The binder covers a mostly helical surface of L-fuculose phosphate aldolase from Methanocaldococcus jannaschii, where a hydrophobic stretch runs beside acidic residues and a basic edge. It is a 67-residue minibinder with two helices. All structures and binding effects here come from computation, not experiment.

Target sequence: MDKKQFIKICRKLYDRKYVVGSGGNVSVKEGDKIYLTPTGSILGFLKEDDIAEMDLDGNVIKGKPTSEKNLHLMIYRKRNDINAIIHTHSLISTFLSTINKEIELLTPEGKIFLKKIGYVDYYEAGSLKLAEETAKRDEDVIILKNHGVVCLGKDLIDAYIKVEVLEEQAKLTLLNLLVKK

Starting binder, the first running best: QSNFPKDSKFNSAHIRELAQAVRVYLRALKHLAEVYDISDEKQEAAEDEVDEARAYVDAAHDKVFNQ

A model of the two together, with the target as the first chain:
């Protein structure tokens, strides 16, 4: 697993304000091992040695994984095509969910990368119920209503680009609301 | 569902500029995806283009929301 890429992506997420403080989490699956951001970590400050590890049975191998470890684990157990998961609190995407406005795919990139956006009702962060309801979804991009978003990728760069593309579609959706009526 | 009021202070020229900056950024992101892992040189150039396009988005965003 490319730990330098993992740290670089975490820093980009933080620097671009997709996460604030210790919010958000990232994981990569390689073989039967899952590499995850640790609980309480600030993504912009992570070092390679801070990366936690667990197996596909949920046994912790190194460190203390994110409080959302069950969300990541349950998705990987259901989706063999997914090798990276990024959870962020993308501001505009999350805001639109609080007013029940669905994000529109307004450009070719939205359609190409996101395809279809899934929605999950609000559940307590870190709860098993949140993990279960999210893992039931077939989409690669899932809005956690009133909370944040989860982007799934075949690799880490794929998941990261979906984070970026999603928030830009959300921004365009918001701009359409500002100019209508 | 309520819409934003019609008497909003948002400048339509600034909104159009932000929408264009977003489209440039999306194209840069698509290009990065296309060249990722093909060569270090192409990937680095595409990453630089993404960073430049992001700066344009941020500046245009400020014109809309932080006048």

## Variant 1: R23F

Binder Arg23, in helix 1, has no lasting target contact. Does R23F send predicted binding up, down, or leave it flat?

Flat, so it is set aside. Phe23 rests against target Thr107 and Leu172, but added contact need not mean added benefit.

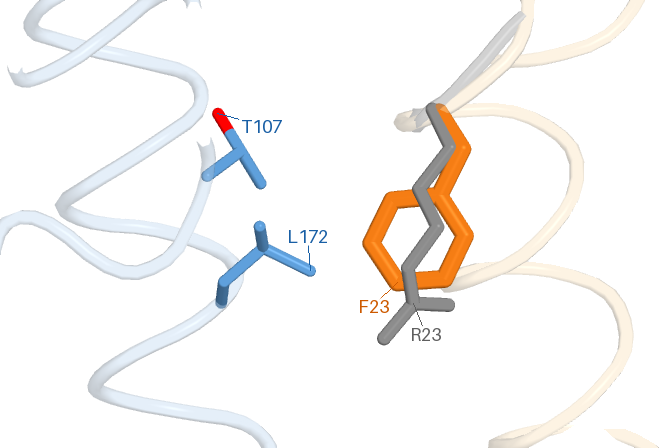
R23F, with the old side chain gray, the new one orange, and target Thr107 and Leu172 blue. In every panel, a dashed line is a polar contact in that particular model; the text goes by what most predictions agree on, which may be fewer bonds.

## Variant 2: V50F

Binder Val50, in helix 2, grazes target Arg16. Does V50F weaken predicted binding?

Yes, greatly. Phe50 only brushes target Arg16 and Glu164, while binder Tyr25 and Leu29 lose their packing against that glutamate. The bulky ring may displace its neighbours.

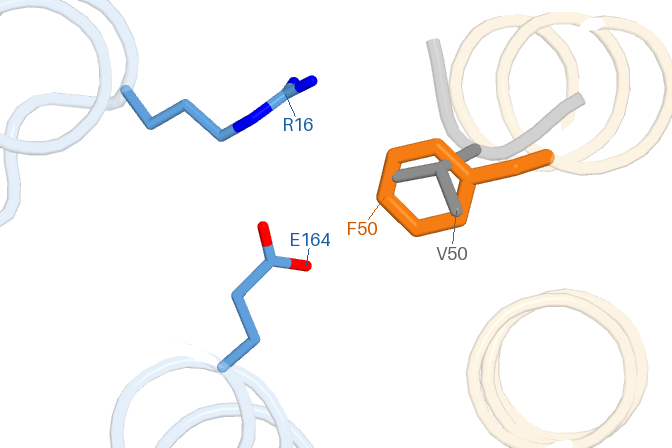
V50F beside target Arg16 and Glu164.

## Variant 3: R54H

Binder Arg54, in helix 2, forms a salt bridge with target Glu164 and hydrogen bonds with Tyr18 and the Arg16 backbone. Is R54H predicted to bind more poorly than the running best?

Yes, slightly. His54 packs against and hydrogen-bonds to target Arg16, but seems too short to keep the other links here.

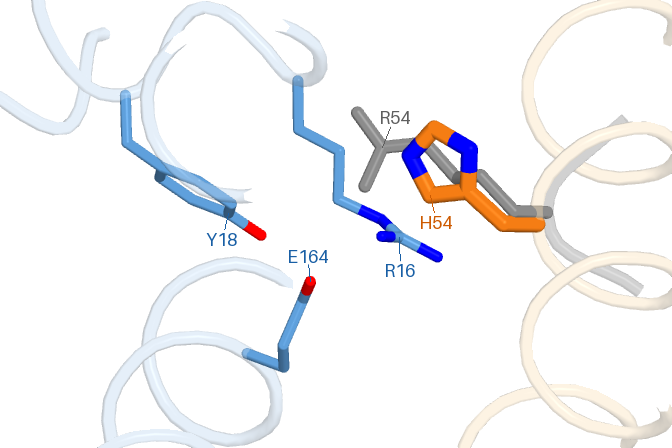
R54H among target Arg16, Tyr18 and Glu164.

## Variant 4: K30R

Binder Lys30, in helix 1, lies against target Glu109, Ile112 and Phe113. What would you anticipate from K30R?

A slight predicted improvement, making this the running best. Arg30 keeps that packing and adds a salt bridge to target Glu109. The bridge may explain the gain, though it does not appear in every model.

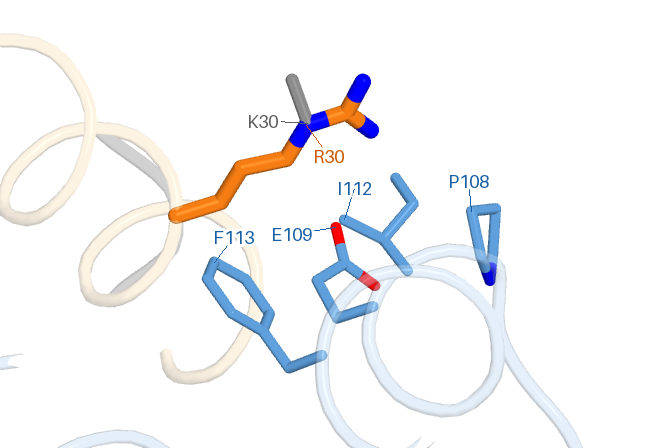
K30R with target Glu109, Ile112 and Phe113.

## Variant 5: S2L

Ser2, in the binder's opening loop, brushes target Lys181. Is modelled binding gained or reduced with S2L?

Neither, and the running best stands. Leu2 reaches target Ile99 and Leu177, but a probably mobile chain end may make a poor anchor.

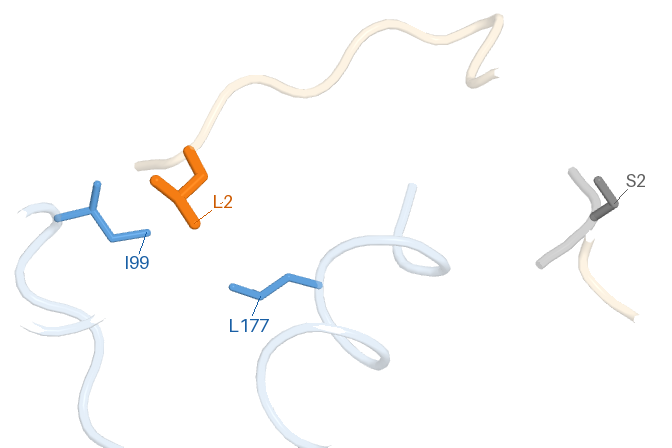
S2L near target Ile99 and Leu177, with the old binder overlaid on the new pose.

## Variant 6: F4W, A19F, L32I, Q43S

Binder loop residue Phe4 touches target Val179. In the binder's helices, Ala19 grazes target Leu172 and Leu175, Leu32 target Ile157, and Gln43 target Gln5. With these mutations, is computed binding up, down, or flat?

Far down. Trp4 keeps its partner, Phe19 presses on both leucines, and Ile32 and Ser43 touch little or nothing. Binder Ile15 and Leu18 lose contacts, suggesting crowding by Phe19, but no mutation is isolated.

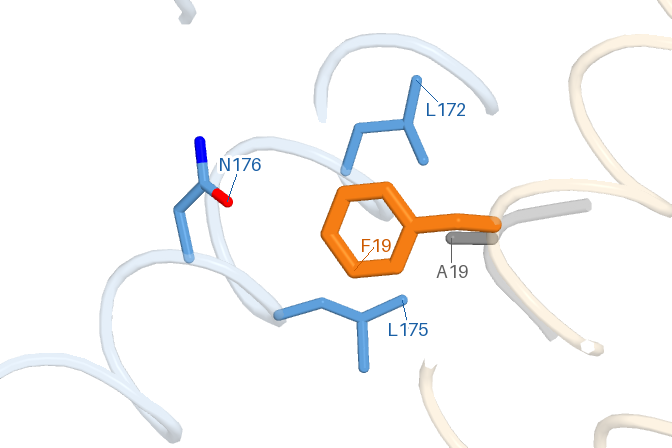
A19F with target Leu172, Leu175 and Asn176.

## Variant 7: Y25K

Binder Tyr25, in helix 1, lies against target Glu164 and Glu168, hydrogen-bonding to the former. Does Y25K weaken predicted binding?

No, it strengthens it, and this becomes the running best. Lys25 forms salt bridges with both glutamates. A flexible, positive side chain probably suits this acidic patch better than a neutral ring. Meanwhile, binder Arg54 loses its hydrogen bond to target Tyr18.

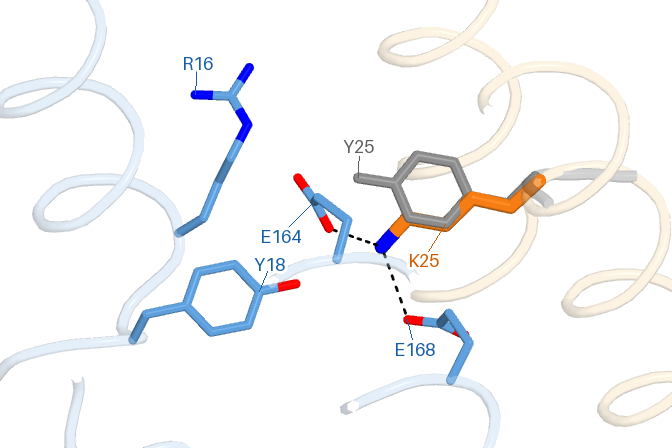
Y25K with target Arg16, Tyr18, Glu164 and Glu168.

## Variant 8: P5E, I15M, L26K, L29V

Binder loop residue Pro5 has no regular partner. In helix 1, Ile15 touches target Leu175 and Val179, Leu26 target Thr107, Glu109, Val165 and Glu168, and Leu29 target Glu164 and Val165. Is this variant a poorer predicted binder than the running best?

Yes, far poorer, with no reliable bound arrangement. Partly burying a charge at binder position 26 is one plausible cause, though the other mutations may contribute.

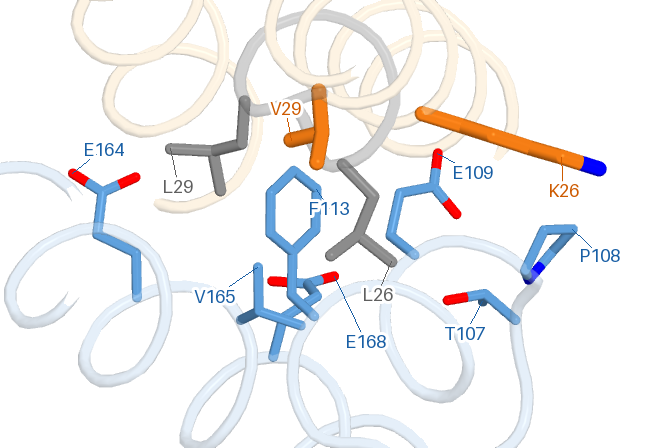
L26K and L29V with target Thr107, Glu109, Glu164, Val165 and Glu168.

## Variant 9: Y36G

Tyr36, in the loop between the binder's helices, covers target Asp155 and Ile157 and hydrogen-bonds to the aspartate. What would you expect from Y36G?

A decline in predicted binding. Lacking a side chain, Gly36 keeps none of these contacts and may loosen the loop. New polar contacts elsewhere apparently fail to compensate.

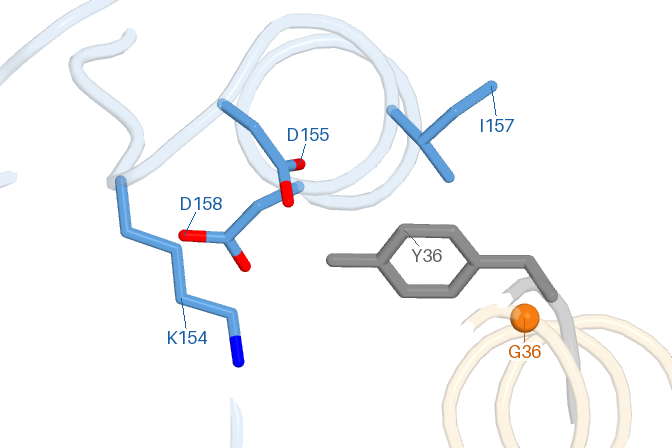
Y36G beside target Asp155 and Ile157.

## Variant 10: F10M, L26K, Y36W, V57R

Binder loop residues Phe10 and Tyr36 meet target Leu178 and the Asp155 region, respectively. Binder Leu26 nestles by target Val165, while Val57, in helix 2, skims target Glu168 and Lys171. Do these mutations raise or reduce computed binding?

They reduce it sharply, and the binder cannot be placed with confidence. L26K again falls under suspicion, but has not been tested alone.

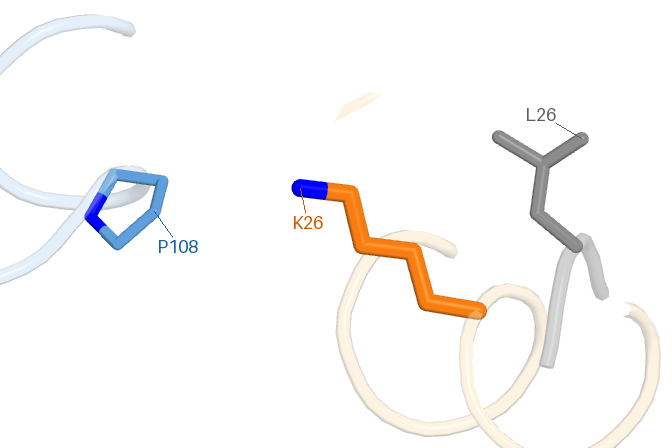
L26K near target Pro108, with the old binder overlaid on the new pose.

## Variant 11: V22I, K25L, H31A, R54H

In helix 1, binder Val22 touches target Glu168 and Leu172, while His31 has no consistent partner. Binder Lys25 pairs with target Glu164 and Glu168, and Arg54 with the former. Is predicted binding up, down, or flat?

Down. Ile22 adds target Lys171, His54 hydrogen-bonds to target Arg16 and Glu164, and Ala31 stays clear. Leu25 still touches target Glu168 but cannot offset its charge. The lost salt bridges are a likely, unproven cause.

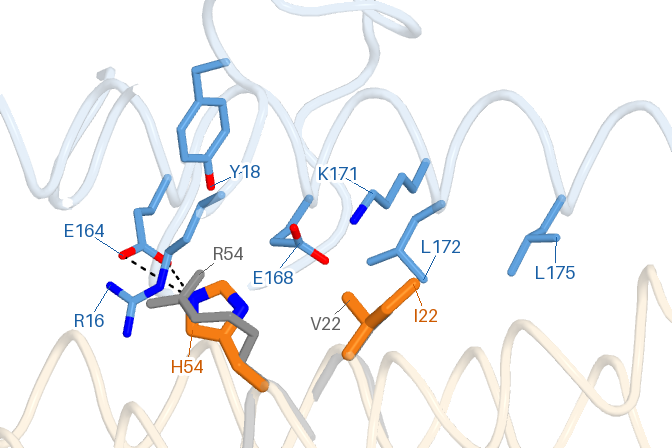
R54H and V22I with target Arg16, Glu164, Glu168, Lys171 and Leu172.

## Variant 12: S2L

In the current running best, binder Ser2 has no settled target contact. Does S2L weaken modelled binding here?

No, binding looks unaffected, and the mutation is left out. Leu2 now finds target Leu91 and Ile92. Its change of partners suggests it has no particular pocket.

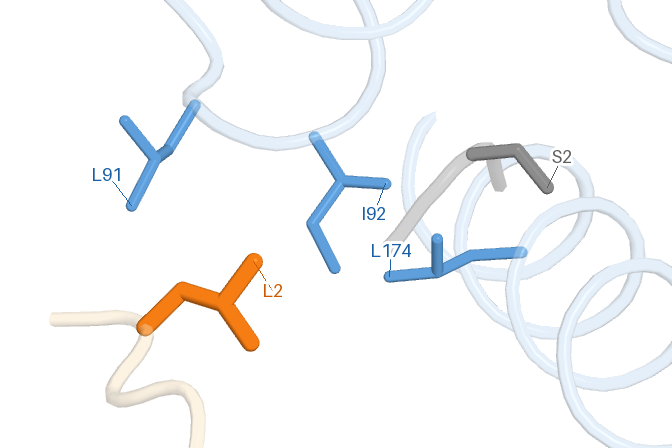
S2L near target Leu91, Ile92 and Leu174, with the old binder overlaid on the new pose.

## Variant 13: V22E, K25Y, R30Y, R54E

Binder Val22 sits on target Glu168 and Leu172, and Arg30 on target Glu109 and Phe113. Binder Lys25 and Arg54 form salt bridges with the acidic patch. Is this variant expected to bind more poorly than the running best?

Yes, much more poorly, and no dependable complex emerges. Removing positive charges while adding negative ones near the target's glutamates probably causes repulsion, though the individual effects cannot be separated.

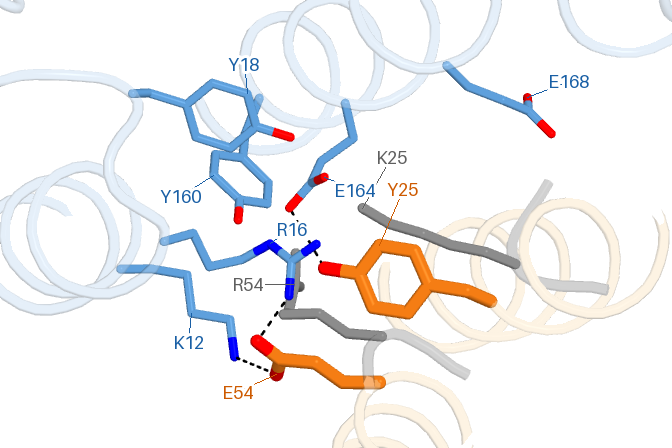
K25Y and R54E with target Arg16, Tyr18, Glu164 and Glu168.

## Variant 14: L18F, K25Y, Y36R, S39P

Binder Leu18, in helix 1, touches target Leu175, and Lys25 bridges the acidic patch. In the binder's connecting loop, Tyr36 covers target Asp155 and Ile157, while Ser39 lacks a stable partner. What outcome would you anticipate?

A predicted decline. Phe18 adds target Lys171, Arg36 pairs with target Asp155 but approaches Lys154, and Pro39 stays unengaged. Tyr25 trades salt bridges for hydrogen bonds, reversing an earlier gain, which probably contributes.

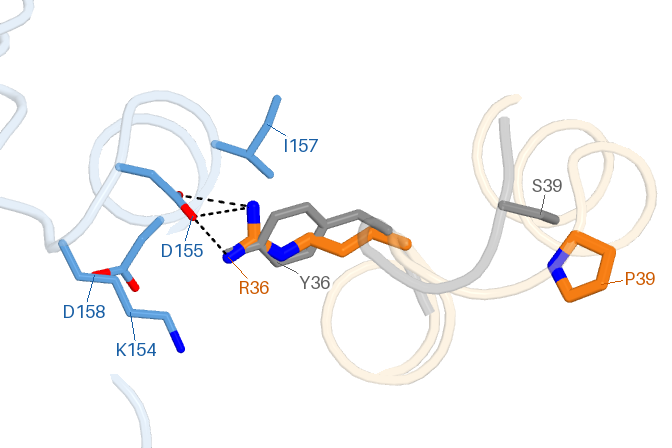
Y36R and S39P with target Lys154, Asp155 and Ile157.

## Variant 15: R54V

Binder Arg54 pairs with target Glu164 but lies against the like-charged Arg16. Is predicted binding gained or reduced with R54V?

Neither, so arginine stays. Val54 simply packs against target Arg16, and relief from repulsion may balance the lost bridge. Unlike in variant 3, there is no bond to target Tyr18 to lose.

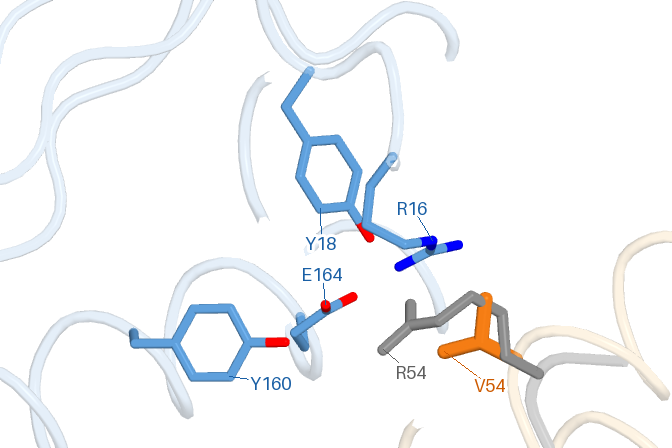
R54V with target Arg16, Tyr18 and Glu164.

## Variant 16: S2L, L18M, R23F, R54H

Binder Ser2 and Arg23 lack steady partners, Leu18 touches target Leu175, and Arg54 meets target Arg16 and Glu164. Does this combination move computed binding up, down, or leave it flat?

Up, and it becomes the running best. Met18 spans target Lys171 and Leu175, Phe23 covers target Thr107 and Leu172, His54 rests on target Arg16, and Leu2 stays free. Broader packing may help. S2L, R23F and R54H brought no gain singly, but L18M was never tested alone, so the credit belongs to the set.

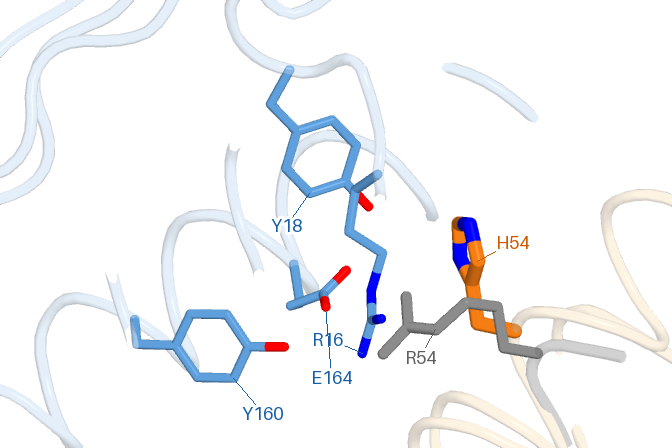
R54H with target Arg16, Tyr18, Tyr160 and Glu164.

## Variant 17: L32F

Binder Leu32, in helix 1, contacts target Ile157 and Ile161. Does L32F weaken predicted binding?

No, it looks unchanged, and leucine stays. Phe32 keeps those partners and adds target Tyr160, but contacts lost elsewhere may cancel any benefit.

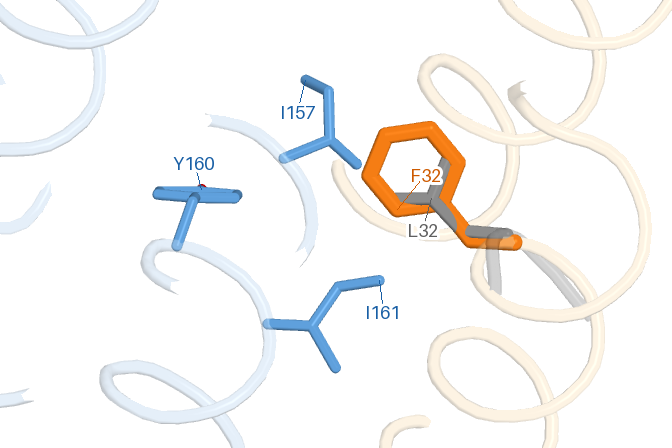
L32F with target Ile157, Tyr160 and Ile161.

## What the target wants

The best design overall is variant 16, carrying S2L, L18M, R23F, Y25K, K30R and R54H. It is predicted to bind far better than the start, with a confidently modelled interface.

Final sequence: QLNFPKDSKFNSAHIREMAQAVFVKLRALRHLAEVYDISDEKQEAAEDEVDEAHAYVDAAHDKVFNQ

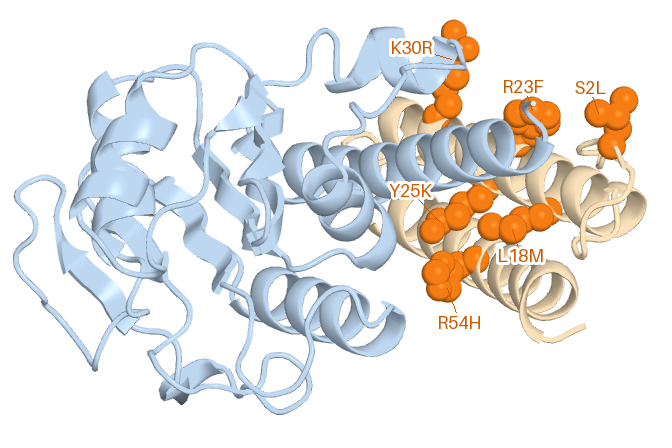
The final complex, with the target pale blue, the binder pale orange and the mutated side chains as orange spheres.

The predictions favor a hydrophobic face on helix 1. Binder positions 15, 18, 22 and 23 cover the region around target Leu172 and Leu175, while 26, 29, 32 and 33 continue across target Val165, Ile161 and Phe113. Binder Phe10 and Phe65 meet target Leu178, and loop position 36 does better with tyrosine than glycine.

They also favor complementary charge: lysine at binder position 25 facing target Glu164 and Glu168 and, more modestly, arginine at 30 beside target Glu109. Binder Glu47 and Asp51, never varied, pair with target Lys8, Lys12 and Arg16. With Lys25 present, binder position 54 tolerates smaller, neutral side chains.

The predictions argue against a bulky ring at binder position 50 and against stripping the side chain from 36. Less certainly, since the evidence comes from combined mutations, they disfavor lysine at 26 and acidic residues at 22 and 54.